Shaping a nanobody against a HAD family hydrolase

On a HAD family hydrolase from Corynebacterium, the patch this nanobody covers runs across helices and a short loop. It offers exposed backbone and small nonpolar surfaces among charged, mostly acidic side chains. All structures and binding outcomes here come from computation, and none has been measured.

The target sequence: MRALIVDYCGVLDGAEEDRRRWRKVLTAAKDAGYGTAILSNDPGGPGADPIRSWEDAGYVDTVVLSGEVGVDKPDPEIFRITADRLEVPVNDCILIDDSILNIKGAVESGLIGVYYQQFDRAIVEITGLLGLEGTF

The starting nanobody: EVQLLESGGGEVQPGGSLRLSCAASGFIFSFFGMSWYRQAPGKQREWVSEIDSRGITKYAESVKGRFTISRDNAKNTLYLQMSSLRAEDTAVYYCAKPRSIRRPDDPSHWGQGTLVTVKP

Predicted structure:
């Protein structure tokens, strides 16, 4: 695996404690050499400023918004666009998303899908897939 | 929020030296490449130098051998040591941060600038 792609709504927009833990996980992935992105079905514009603040701060390498690229999850094209921005093959990407339809579309496109329900469950799978050590 | 604050500008005689500093906050400084730009009166803002997250430096041809960019990640500070200053170096100097870690040549945030004047 070479990249971690994370949904915003339902994953990164939760309680402050979980957001703090996500910042640690994304920073650790970056330090380990993984590409990182937020991929959101979002129209873009000023309303997406909270999402873009993660890129500005350095918690992710890039932000991909469906309204800015012209296609939505689970269309395979948006996964290809995201992987291209990270300069990795699609099949080296992991998608973290709280939508079963998006996970299905990602798996059909060659990504590993992690269906997100809560941080403590997802982190076990993510750290195993990336070989990350440490407390999150 | 991202903040960049330049300091160290002033008046200097030709051949003199100045050290500019840029205090950074609101982002993980060590992850980003950082750059200096300058804008002389009546001219477009121009790139001067950059330093990437690994410490690799690049310079505009007009300043090579005279200017040295450096960074102190523990202090979240970018520096520009300017030596052998010339009248054509007179400008407002700006610290710049790119939008993303992967696009170091695409500045998205700027300081207010610090004025360097090299007397005729």

Residues are numbered sequentially along each chain, without an antibody scheme. In the binder's CDR1 loop, Phe27, Ile28 and Phe32 gather around target Ala57, Gly58 and Tyr59, while Phe31 lies against a helix. In CDR3, Lys97, Arg99, Ile101 and Arg102 cover the stretch from target Glu55 to Asp61.

What does S100R/R102H do in CDR3? It is predicted to impair binding severely. Binder Ser100 only grazes the target, but Arg102 makes a salt bridge with target Asp61 and a hydrogen bond to the Leu86 backbone. Shorter, mostly uncharged histidine may keep neither, though the variant cannot be placed reliably and either change could be responsible.

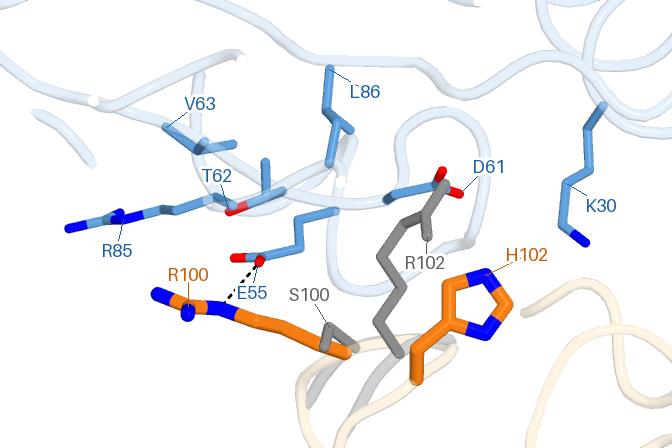
S100R/R102H near target Glu55, Asp61 and Leu86, with old side chains gray, new ones orange and target residues blue. Only one of the repeated predictions is pictured each time, with dashes for its possible hydrogen bonds; a bond that most other predictions lack is treated as absent in the text.

How does S100I/I101P fare in the same loop? The prediction is strongly deleterious. Binder Ile101 originally rests against target Lys30 and Gly58, and the variant has no dependable bound structure. Proline might distort the loop, or the larger residue at 100 might crowd it.

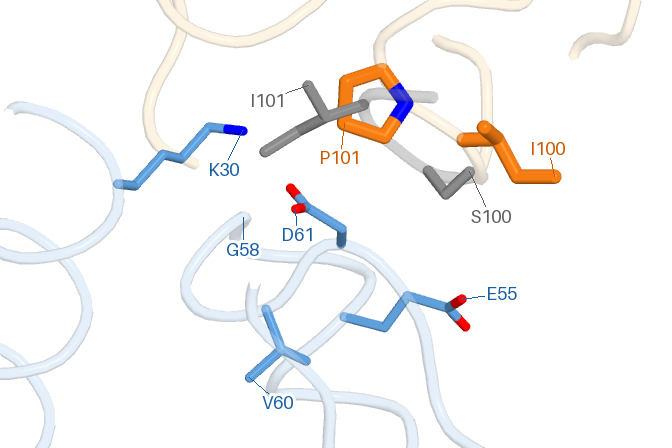
S100I/I101P beside target Lys30, Glu55, Gly58 and Asp61.

What about F27I in CDR1? This change is predicted to impair binding. Isoleucine still touches target Ala57, and binder Lys97 gains contact with target Asp56, so the contacts alone do not explain the loss. A flat ring may cover this spot better than a branched chain.

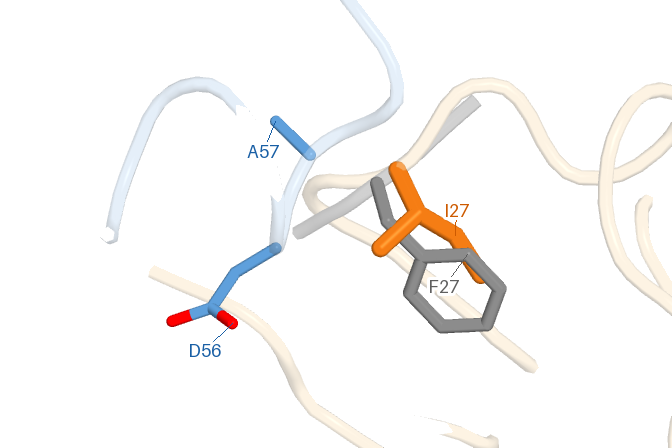
F27I next to target Asp56 and Ala57.

What happens with F31R? It is predicted to be deleterious. Binder Phe31 lies across target Thr27, Lys30 and Asp31. Arginine keeps the Lys30 contact, pairs with Asp31 and hydrogen-bonds to the Thr27 and Gly58 backbones. However, Lys30 loses its contact with binder Ile101 and sits near the like charge of binder Arg102, costs that may outweigh the new bonds.

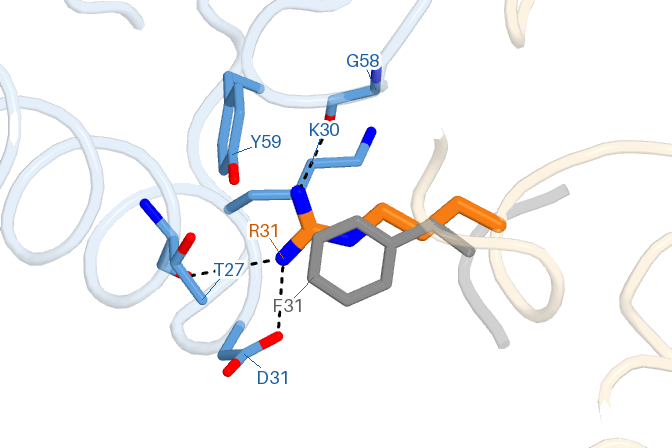
F31R among target Thr27, Lys30, Asp31 and Gly58.

Does I101S make a difference? It is predicted to be neutral. Serine trades isoleucine's packing against target Lys30 and Gly58 for hydrogen bonds to Lys30 and Asp61, while binder Phe31 picks up contact with Gly58. The exchange appears roughly even, and the starting design is kept.

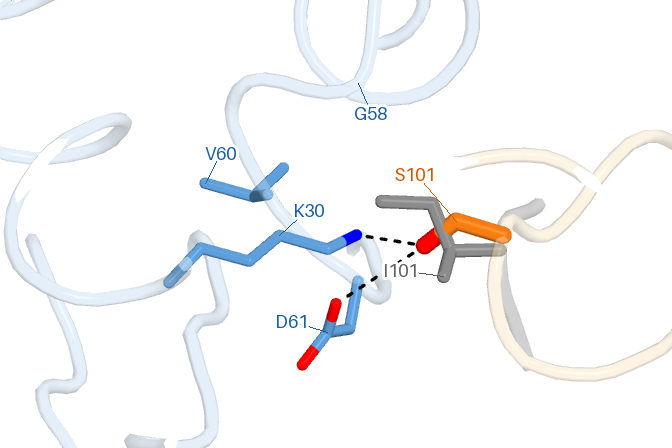
I101S with target Lys30, Gly58 and Asp61.

How does F27R compare? Predicted binding is greatly impaired. Binder Phe27 sits against the methyl group of target Ala57, a plausible mismatch for charged arginine, although the variant's own contacts are too uncertain to read.

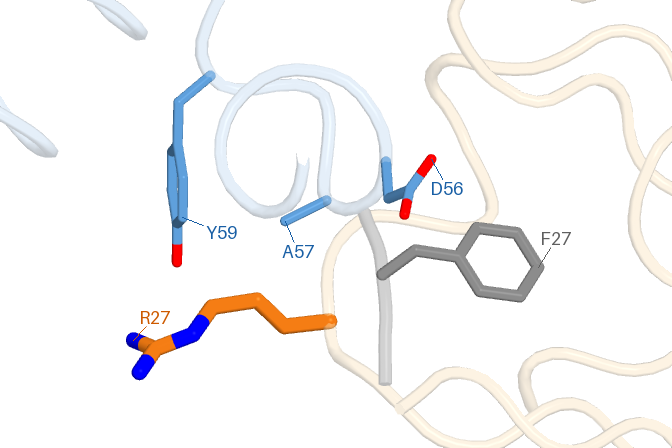
F27R laid onto the earlier design's pose, near target Asp56, Ala57 and Tyr59.

What follows from R102Y alone? The change is predicted to be strongly deleterious. Tyrosine cannot reproduce arginine's salt bridge to target Asp61, and its rigid ring may fit poorly beside target Leu86. With no reliable complex, the effects of charge and shape cannot be separated.

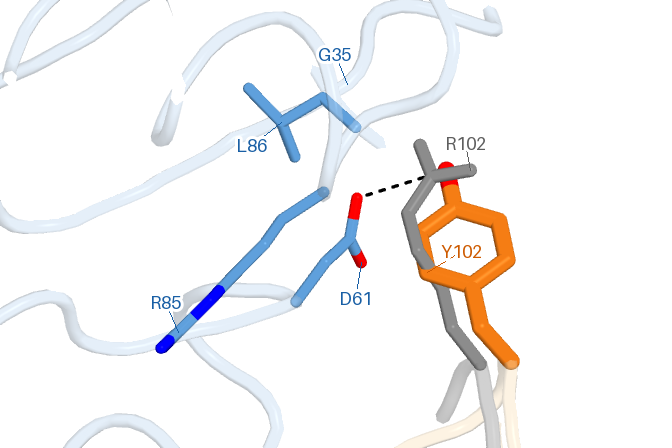
R102Y near target Asp61, Arg85 and Leu86.

And S30R in CDR1? It is predicted to improve binding. Binder Ser30 has no consistent partner, whereas arginine reaches target Asp31 to form a salt bridge. This seems to add an attraction without sacrificing the neighboring Phe31 ring. The variant becomes the best design so far, and Arg30 is carried forward.

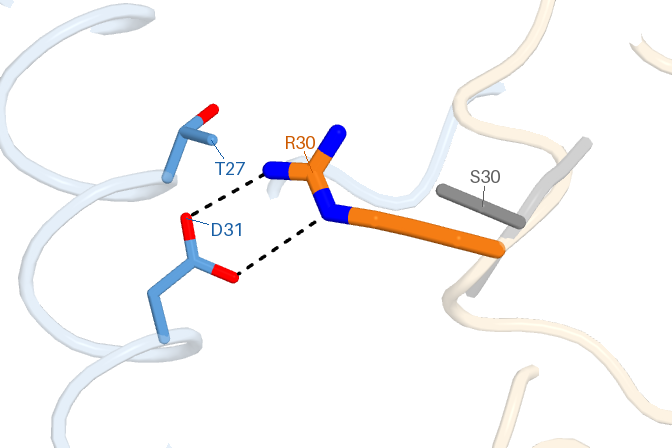
S30R beside target Thr27 and Asp31.

What does I28R/R99Y do on this background? It is predicted to impair binding heavily, leaving no trustworthy complex. Binder Arg99 only brushes the target here, but Ile28 leans on target Tyr59 and shares a backbone hydrogen bond with Ala57. A charge at 28 could unsettle that close fit, though neither change is tested alone.

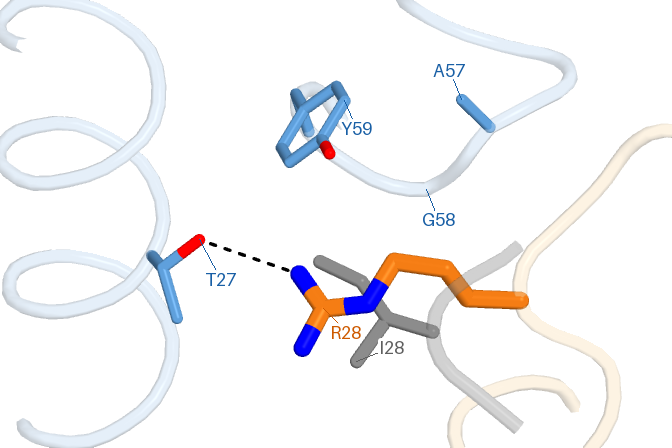
I28R near target Ala57, Gly58 and Tyr59.

Where does R30S/F31H lead? The pair is predicted to be highly deleterious. Restoring serine removes the salt bridge to target Asp31, while histidine offers a smaller, more polar ring where Phe31 meets the target helix. Both could contribute, but the resulting arrangement is unresolved.

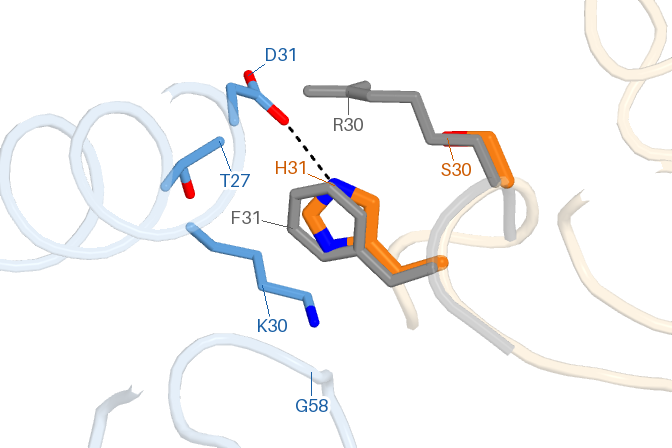
R30S/F31H with target Thr27, Lys30 and Asp31.

How about F27T/R99I? This variant is predicted to impair binding. Binder Thr27 still touches target Ala57 and adds hydrogen bonds to the Asp56 and Ala57 backbones, while position 99 stays peripheral. Target Asp56 also gains a salt bridge with binder Lys97 and a hydrogen bond with binder His109, but target Gly58 loses its contact with binder Ile101. The polar gains may not repay the lost packing.

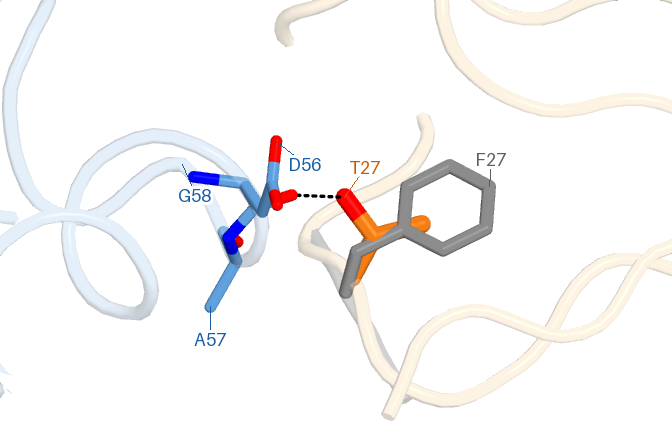
F27T beside target Asp56, Ala57 and Gly58.

What comes of F27Y/R102I? The pair is predicted to be beneficial, and both changes join Arg30 in the best design so far. Binder Tyr27 keeps a ring against target Ala57. Ile102 gives up the salt bridge to target Asp61 and the contacts with Leu86, settling against Asp61, Thr62 and Arg85. It also removes a positive charge near target Lys30. Less repulsion and fresh packing may help, but neither change can be credited alone.

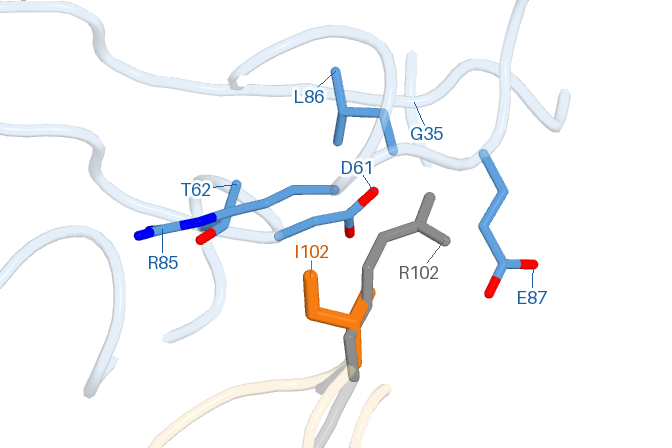
R102I among target Asp61, Thr62, Arg85 and Leu86.

What is the effect of F31E/I101Y? Predicted binding suffers sharply, and no convincing complex emerges. Glutamate would replace the ring beside target Asp31 with a like charge. Tyrosine may also be too large for the space binder Ile101 fills among target Lys30, Gly58 and Asp61.

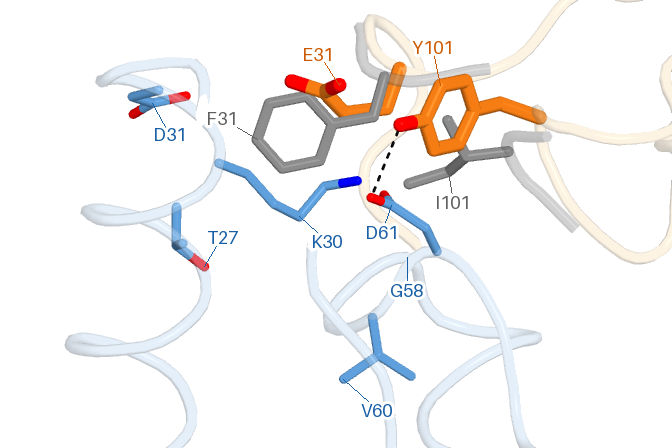
F31E/I101Y near target Lys30, Asp31, Gly58 and Asp61.

How does F32Y turn out? It is predicted to be strongly deleterious. Binder Phe32 touches target Ala57 and Gly58. Tyrosine loses the Ala57 contact but hydrogen-bonds to the Glu55, Asp56 and Gly58 backbones, while binder Ser100 trades contact with target Glu55 for a bond to the Asp61 backbone. These contacts do not readily explain so large a loss, though burying the hydroxyl may be costly.

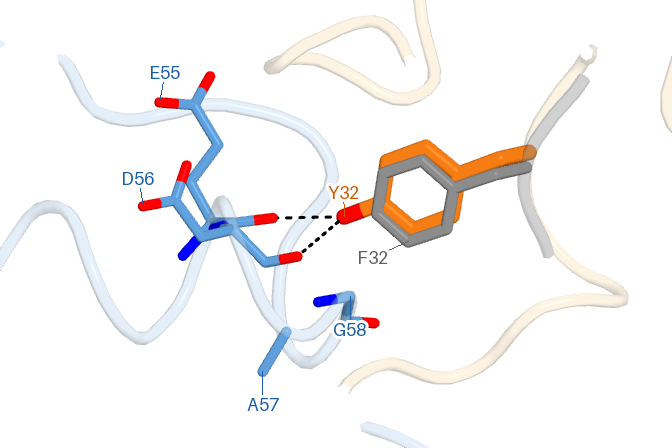
F32Y with target Glu55, Asp56, Ala57 and Gly58.

What about G26I/K97Q, spanning both loops? It is predicted to impair binding severely, with the binder's placement uncertain. Binder Gly26 skims target Ala57, and Lys97 donates a hydrogen bond to the target Asp56 backbone. Isoleucine could strain CDR1, while glutamine removes a positive charge near an acidic stretch.

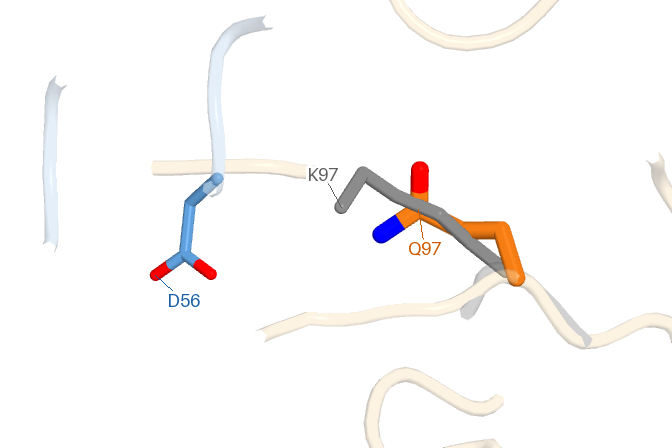
K97Q laid onto the earlier design's pose, beside target Asp56.

How does R30Y/F31H fare? The prediction is highly deleterious, and the new contacts cannot be assigned. Tyrosine cannot keep the salt bridge to target Asp31, and histidine may cover target Thr27 and Lys30 less well than phenylalanine. Both His31 variants also lose Arg30, so histidine's own effect remains unknown.

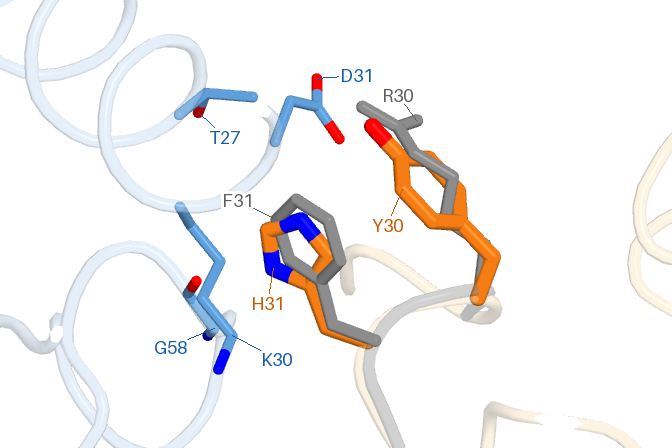
R30Y/F31H laid onto the earlier design's pose, near target Thr27, Lys30 and Asp31.

The best design overall carries F27Y/S30R/R102I. Its interface is modelled with confidence, and it is predicted to bind far better than the start.

Its sequence: EVQLLESGGGEVQPGGSLRLSCAASGYIFRFFGMSWYRQAPGKQREWVSEIDSRGITKYAESVKGRFTISRDNAKNTLYLQMSSLRAEDTAVYYCAKPRSIIRPDDPSHWGQGTLVTVKP

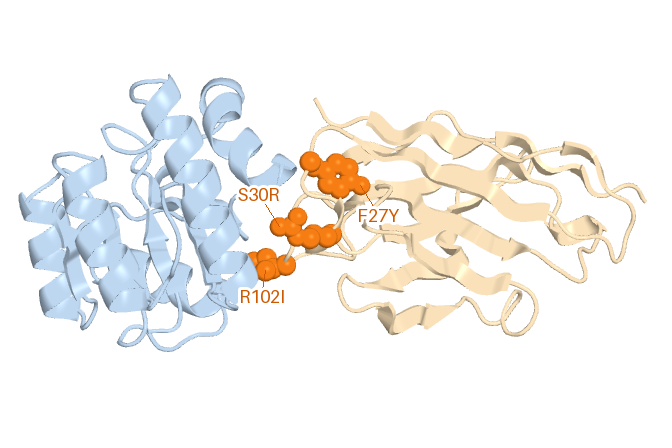
The final complex, with the target pale blue, the binder pale orange and the F27Y/S30R/R102I side chains as orange spheres.

For this target, the predictions favor a largely nonpolar CDR1: an aromatic ring at binder position 27 against target Ala57, Ile28 against Tyr59, Phe31 across the helix and Phe32 over Ala57 and Gly58. Beside these, binder Arg30 supplies a positive partner for target Asp31.

In CDR3, the favored design keeps Lys97 at the target Asp56 backbone, a small serine at 100, and isoleucines at 101 and 102 around target Asp61. Serine is tolerated at 101, and Ile102 is supported only alongside Tyr27. The predictions argue against non-aromatic residues at 27, charges at 31, tyrosine at 32 and rings at 102. Above all, they discourage giving up CDR1's aromatic packing for extra hydrogen bonds.